# Reading a nanobody interface against a Paenibacillus regulator

Target, a putative transcriptional regulator from Paenibacillus: MSVRCKLGDIMKQRGLSNKEVVELTGVSRNTITSLAANATKRIDYDTLEGLCRGLGITPGDLIEYVPNDNPKTP

Starting nanobody: QVQLVESGGGLVQPGGSLRLSCVASGFTDSGIVFALMGWFRQAPGKEREGLSRILLQTPSSTSYSDSVKGRFTISRDNAKNTVYLQMNSLKPEDTAVYYCARREVKPGVLPATTYWGQGTQVTVSS

Predicted starting complex, target first:
């Protein structure tokens, strides 16, 4: 998938547990687990706001697009 | 200038208890998103091991390594800028230098900044 959530990477870089992220952001543990594993393809704006405010990041820090440098041609 | 100073180490018999203190000075609350404080230890010839930590914004948010869970308790006193490690049921393998650490996260900065204390010796021997 060309678009992914970096929550799991940020948690590893900062050494944060799921419990600590819940306390910082108010986002549910299930949502954090799903986003960190890239097990969902959606993020609510309320969830995005909670993550950004609690972790001190921007939406651009959280979501990355990896362009396909070798597009398939017919 | 920022500083972490540990105290409370010493010699204790197996099964005994010690309470370590870490006093933080020079740290400001402005310009940080959050901070964690915690304890590490290093025995001679071994790698530094993380033991316990606490989120300063929400003190109920604590964690422990499996090696100390149930025996060690982290706590804090915000009024004194101090974090404690209560160590019970001490074993000879707990012998090490114990370090306090503080990890801060600032807005727009993805990596955390970690500060270390100088360490305090704990020796568990009969």
């Amino acid at each position: 998938m060309s678009v992914r959530c970096k929550l799991g990477d940020i948690m590893k870089q900062r050494g944060l547990s799921n419990k600590e992220v819940v306390e910082l952001t108010g986002v549910s543990r299930n949502t954090i687990t799903s986003l960190a594993a890239n097990a969902t393809k959606r993020i609510d704006y309320d969830t995005l706001e909670g993550l950004c405010r609690g972790l001190g990041i921007t939406p651009g820090d959280l979501i990355e697009y990896v362009p396909n440098d070798n597009p398939k041609t017919p | 200038q920022v500083q972490l100073v540990e105290s409370g180490g010493g010699l204790v018999q197996p099964g005994g208890s010690l309470r370590l203190s870490c006093v933080a000075s020079g740290f400001t609350d402005s310009g940080i998103v959050f901070a964690l404080m915690g304890w590490f230890r290093q025995a001679p010839g071994k790698e530094r091991e993380g033991l316990s930590r606490i989120l300063l914004q929400t003190p109920s948010s604590t964690s422990y390594s499996d090696s100390v869970k149930g025996r060690f308790t982290i706590s804090r006193d915000n009024a004194k800028n101090t974090v404690y490690l209560q160590m019970n049921s001490l074993k000879p393998e707990d012998t090490a230098v114990y370090y306090c650490a503080r990890r801060e996260v600032k807005p727009g900065v993805l990596p955390a900044t970690t500060y270390w204390g100088q360490g305090t010796q704990v020796t568990v021997s009969s």

The site combined target helix residues, notably I10, R14, K19, E20, E23, L24 and L55, with loop residues such as G15, L16 and G56. It offered charged side chains, hydrophobic surface and accessible backbone to the binder's three CDR loops.

Numbering is sequential along each chain, and changes always refer to the binder. All structures and outcomes were computed, with nothing measured in a laboratory.

## 1. L36W/S61N

With L36W/S61N, computed binding went down sharply from the start. Binder L36 in CDR1 had rested against target E20, and binder S61 in CDR2 against target E23. The new design could not be placed reliably. Tryptophan may have been too bulky, but the changes were not separated.

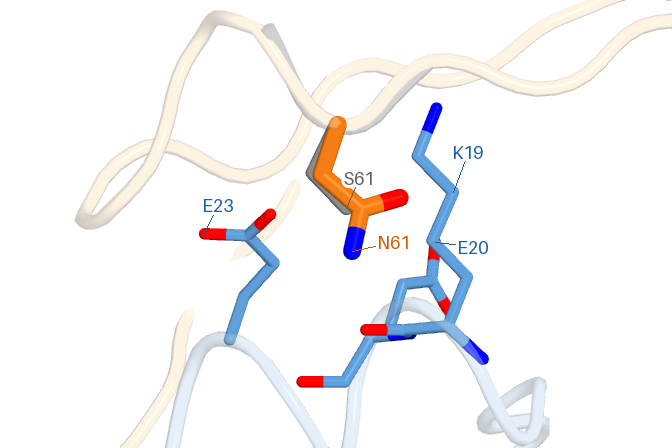
S61N overlaid on the earlier pose near target K19, E20 and E23, with the old side chain gray, the new one orange and target residues blue. These views use one predicted model apiece and draw its polar contacts as dashes; the text follows the consensus of the predictions, so the two can differ.

## 2. V33M/L55V

V33M/L55V sent computed binding far down. Binder V33 in CDR1 had touched target L55 and G56, while the binder's own L55 in CDR2 met target L24. No dependable pose emerged. Both replacements were hydrophobic, suggesting that size or shape mattered at one position or both.

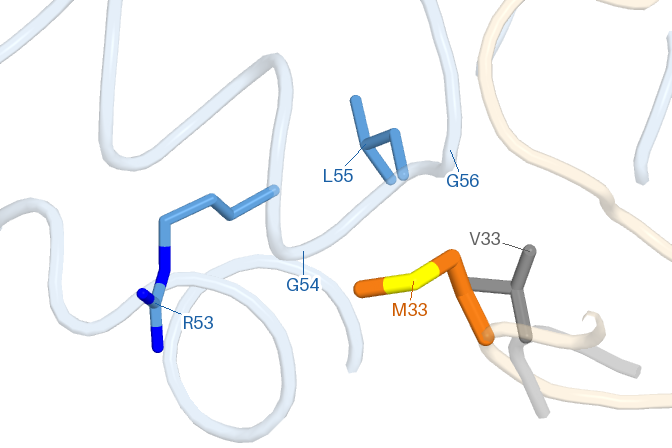
V33M beside target R53, G54, L55 and G56.

## 3. V33L/F34T

After V33L/F34T, computed binding went down. The ring of binder F34 in CDR1 had lain against target L16 and L24. Threonine probably covered these leucines poorly, although the pose was uncertain and the longer side chain at binder position 33 could also have contributed.

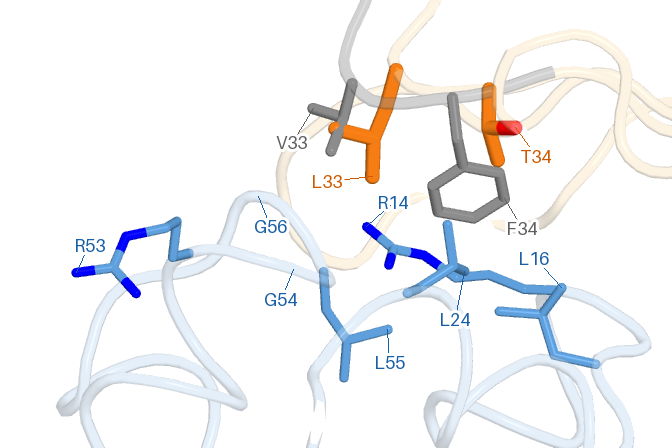
V33L/F34T with target R14, L16, L24 and R53 through G56.

## 4. A35S/L36I

The CDR1 pair A35S/L36I lowered computed binding. Binder A35 had made no consistent target contact, whereas L36 had met target E20. Serine might have disturbed the loop's support, but without a reliable pose the contacts gave no explanation.

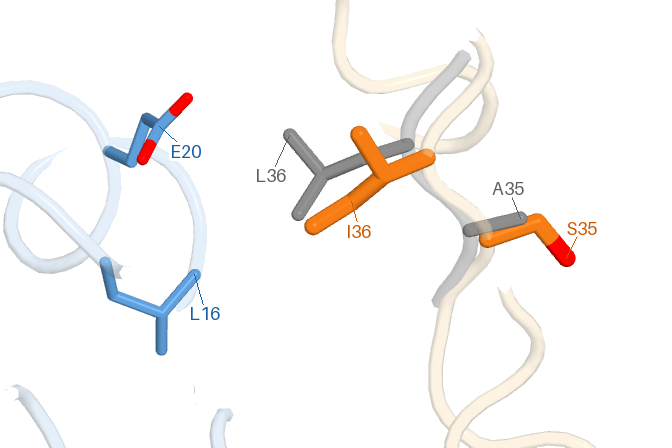
A35S/L36I near target L16 and E20.

## 5. S60Y/V105M/G108Y

For S60Y/V105M/G108Y, computed binding went down. Binder S60 had lacked a steady partner. In CDR3, V105 had leaned on target R14, and G108 had formed a backbone-to-backbone hydrogen bond with target G56. Glycine permits unusual backbone angles, so replacing it may have strained that pairing, though the new geometry was unresolved.

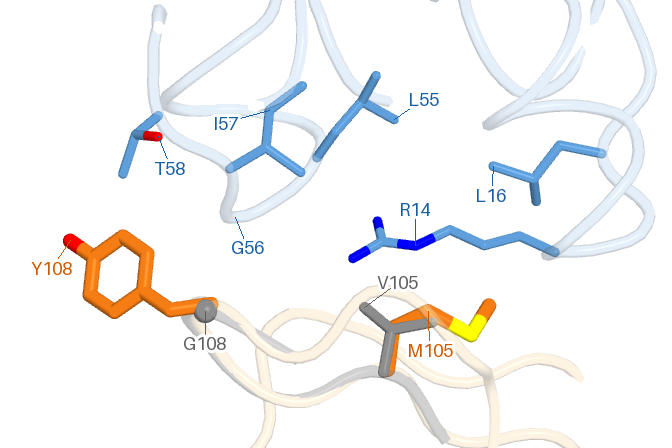
G108Y and V105M near target R14, L16, L55 and G56.

## 6. S60T/S61R

S60T/S61R brought a steep fall in computed binding, leaving the start as the best design so far. Binder S61 had touched target E23, and the variant had no trustworthy placement. Arginine can pair with glutamate, but its bulk or the nearby positive charge of target K19 may have interfered.

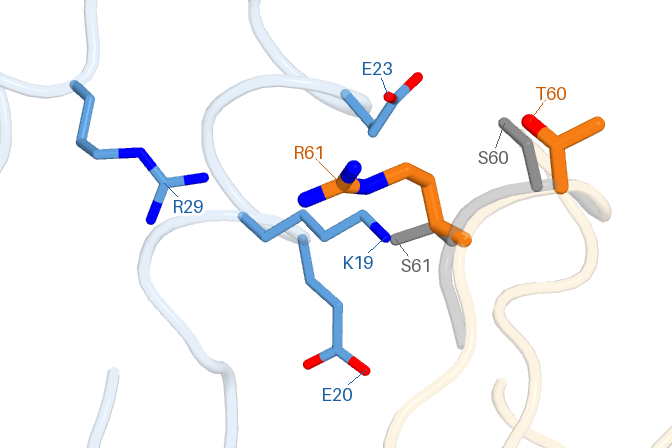
S60T/S61R overlaid on the earlier pose beside target K19, E20, E23 and R29.

## 7. F34Y/L36I

With F34Y/L36I, computed binding went up, and both changes were carried forward. Binder Y34 kept the aromatic contact with target L16 and L24 while adding a hydroxyl group. Binder I36 only grazed target L16 and E20, where leucine had packed against E20, and binder L110 lost its contact with target D61.

These contacts did not readily explain the gain. L36I had also appeared in design 4, so the accompanying change evidently mattered.

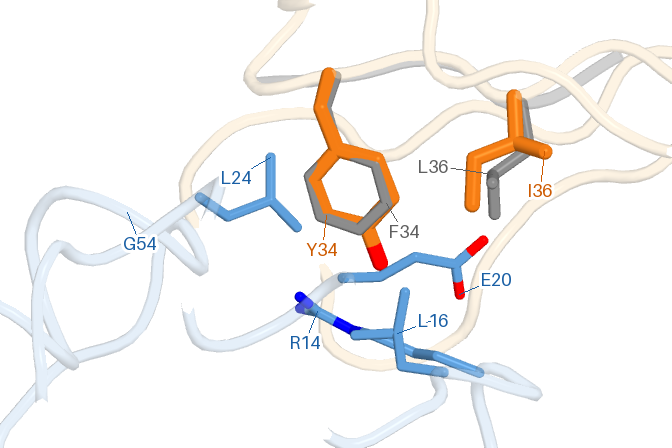
F34Y/L36I among target R14, L16, E20, L24 and G54.

## 8. Y34Q/R103S/V109Y

Y34Q/R103S/V109Y took computed binding far below the best design so far. Binder Y34 had covered target L16 and L24. In CDR3, R103 had hydrogen-bonded to the backbone of target R14, which binder V109 only brushed. Losing the ring at position 34 was a plausible cause, as in design 3, but no reliable pose supported that inference.

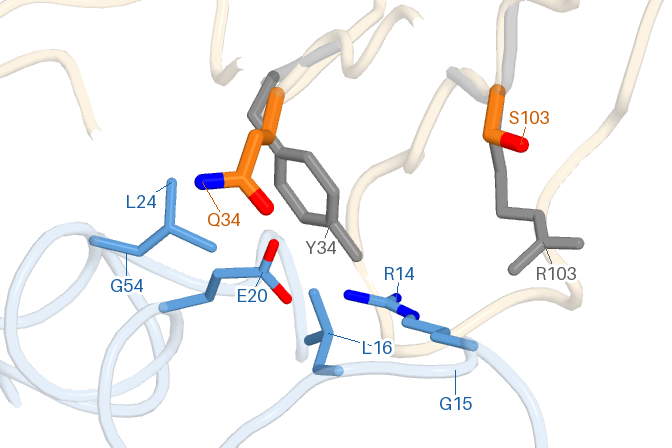
Y34Q and R103S overlaid on the earlier pose near target R14, L16, E20 and L24.

## 9. T62Y/P107E/G108Q

Under T62Y/P107E/G108Q, computed binding went down. The backbone of binder T62 had hydrogen-bonded to target K19. Binder P107 had skimmed target G56, the backbone partner of binder G108. The new contacts were uncertain, but a second drop involving this glycine was consistent with a need for its flexibility.

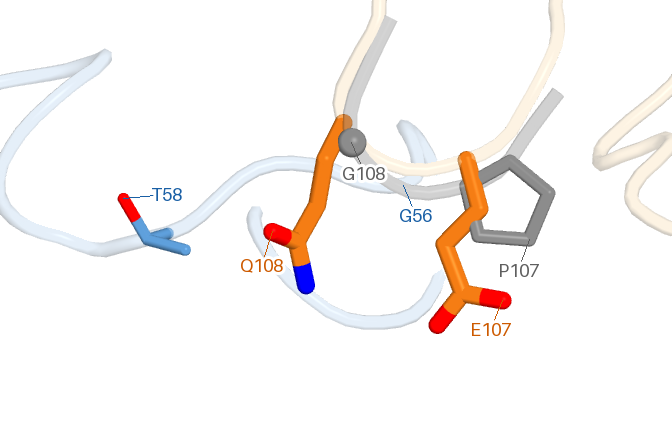
P107E and G108Q beside target G56 and T58.

## 10. V33S/R53K

V33S/R53K cut computed binding heavily. Binder R53 in CDR2 had formed a salt bridge with target E20 and a hydrogen bond to the target G15 backbone. The variant had no convincing pose. Lysine kept the charge but perhaps missed the bonding geometry, while serine offered less hydrophobic surface to target L55 and G56.

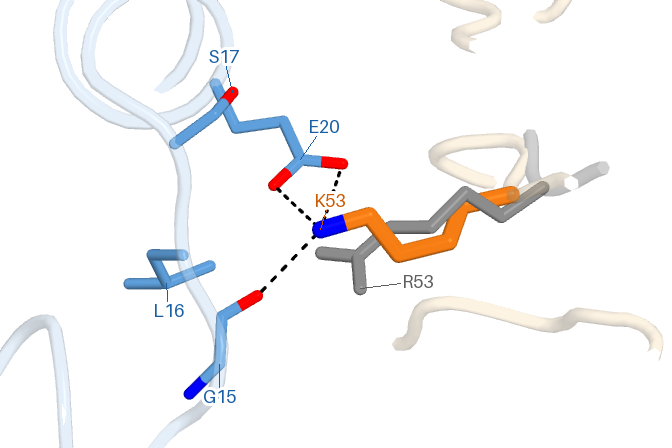
R53K near target G15, L16, S17 and E20.

## 11. R53N/R103L

Following R53N/R103L, computed binding went down a long way. Both binder arginines had bonded to target backbone, R53 at G15 and R103 at R14. Asparagine may have been too short, and leucine's side chain cannot form hydrogen bonds. With the pose unsettled, neither explanation could be confirmed.

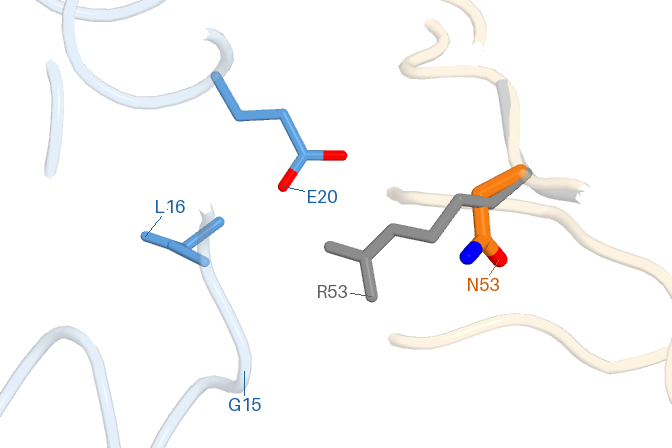
R53N overlaid on the earlier pose beside target G15, L16 and E20.

## 12. T58S/R103Q/P111E

T58S/R103Q/P111E drove computed binding up strongly, and all three changes entered the best design so far. Binder S58 in CDR2 hydrogen-bonded to target E23, which threonine had hardly reached. Binder Q103 retained the bond to the target R14 backbone and also packed against that residue. Binder E111, like the proline before it, had no steady target contact.

Elsewhere, binder Y34 gained a hydrogen bond to target R14, while binder S61 lost one to target E23. Neutral glutamine may have suited the positive target R14 better than another arginine did, but no change was tested alone.

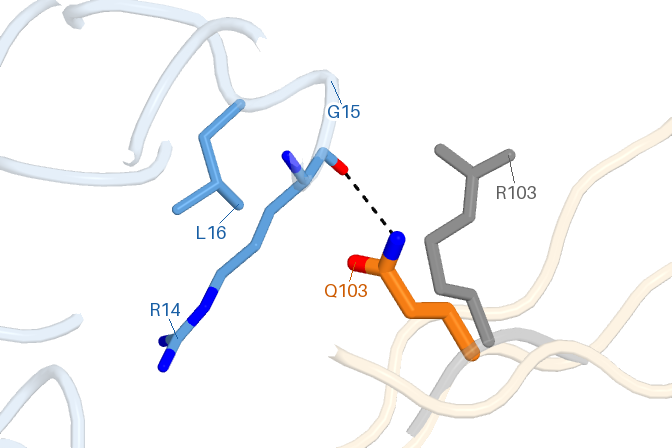
R103Q with target R14, G15 and L16.

## 13. R53Q/S61N

With R53Q/S61N, computed binding went up, and both changes were kept. Binder Q53 preserved the bond to the target G15 backbone and exchanged the salt bridge with target E20 for a hydrogen bond and packing. Whereas binder S61 had touched target E23, N61 bonded to the target K19 backbone and lay against K19 and E20. Binder L55 and S58 both gained packing against target E23.

Positive charge was therefore dispensable at binder position 53 in this setting. S61N had also been part of design 1, which cast suspicion on L36W there, although the surrounding sequence differed.

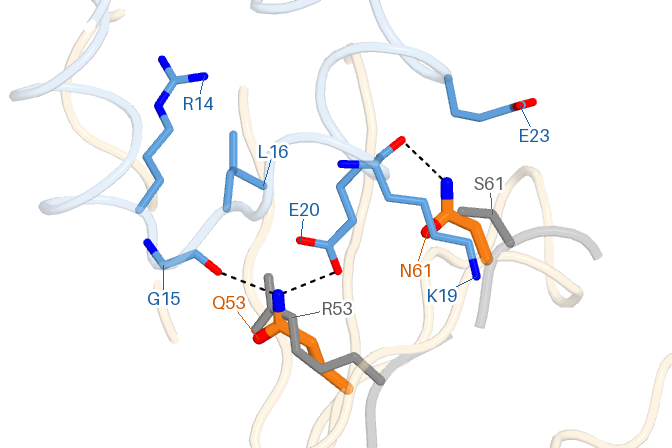
R53Q/S61N near target G15, K19, E20 and E23.

## 14. V33W/V105W

V33W/V105W pushed computed binding steeply down. Binder V33 had sat against target G56, and binder V105 against target R14. No credible placement was found, possibly because one or both tryptophans crowded spaces that suited valine.

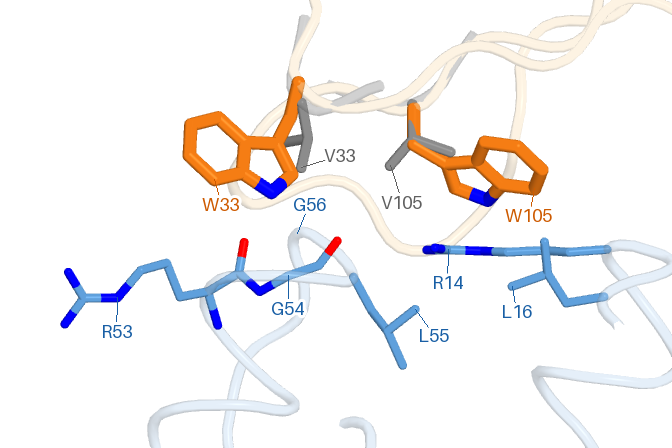
V33W/V105W overlaid on the earlier pose near target R14, L16, L55 and G56.

## 15. L55R/N61Y

After L55R/N61Y, computed binding went down markedly. Binder L55 had contacted target E23 and L24, and binder N61 had bonded to the target K19 backbone. The pose was indeterminate. Arginine may have spoiled a hydrophobic contact, and tyrosine may have been too large for the amide's place.

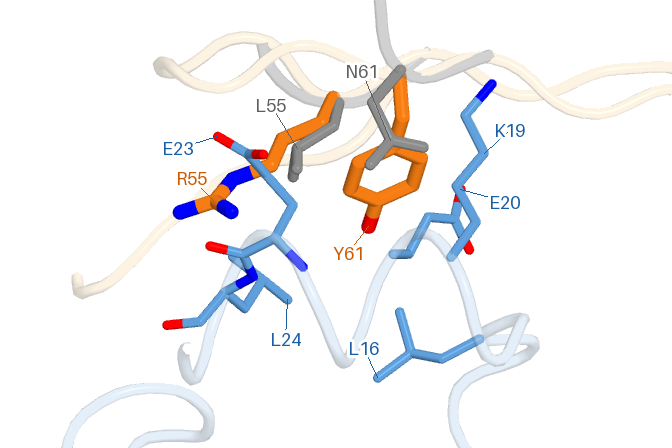
L55R/N61Y overlaid on the earlier pose beside target K19, E20, E23 and L24.

## 16. Y34F/N61S/Q103R

Y34F/N61S/Q103R restored three starting residues, and computed binding went down sharply. Binder F34 still covered target L16, L24 and L55 but lacked tyrosine's hydrogen bond to target R14. Binder S61 lost the bond to the target K19 backbone and made only glancing contacts. Binder R103 kept its bond to the target R14 backbone but lost the packing.

A new bond from the binder V109 backbone to target R14 apparently did not compensate. The result supported binder Y34, N61 and Q103 as a group, without ranking them.

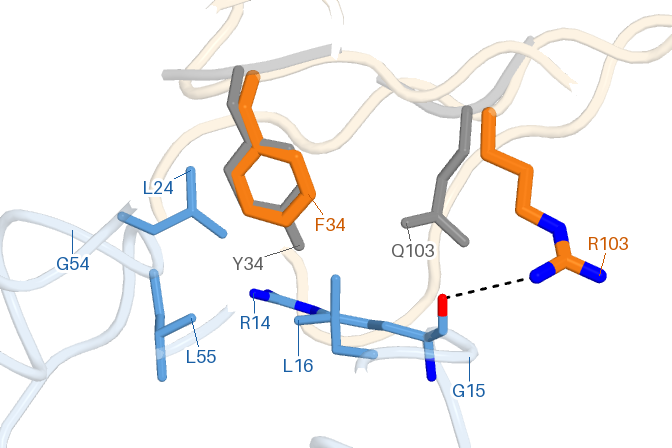
Y34F and Q103R among target R14, L16, L24 and L55.

## The final design

Design 13 was the best overall: QVQLVESGGGLVQPGGSLRLSCVASGFTDSGIVYAIMGWFRQAPGKEREGLSQILLQSPSNTSYSDSVKGRFTISRDNAKNTVYLQMNSLKPEDTAVYYCARQEVKPGVLEATTYWGQGTQVTVSS

It carried F34Y/L36I/R53Q/T58S/S61N/R103Q/P111E. Its computed binding was far above the start, and its interface was predicted with moderate confidence.

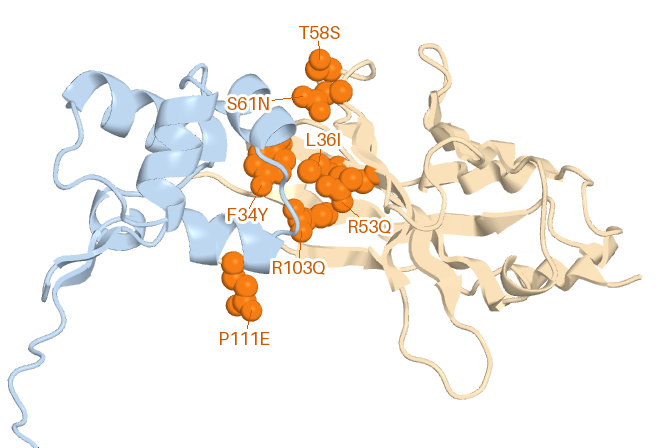
The final complex, with the target pale blue, the binder pale orange and side chains that differ from the start as orange spheres.

## What the predictions favored

The predictions favored tyrosine at binder position 34, with its ring against target L16, L24 and L55 and a hydrogen bond to target R14. Around it, they favored neutral polar binder residues: Q53 for target G15 and E20, S58 for target E23, N61 for target K19, and Q103 for target R14. All three amide residues bonded to target backbone.

Binder V33, L55, V105 and L110 supplied aliphatic packing, and G108 paired with the target G56 backbone. Because changes came in groups, the warnings are tentative. The predictions argued against losing the ring at binder position 34, replacing G108, putting tryptophan at 33, 36 or 105, or introducing arginine at 55 or 61. Even on this charged surface, well-fitted hydrogen bonds and packing appeared to matter more than added opposite charge.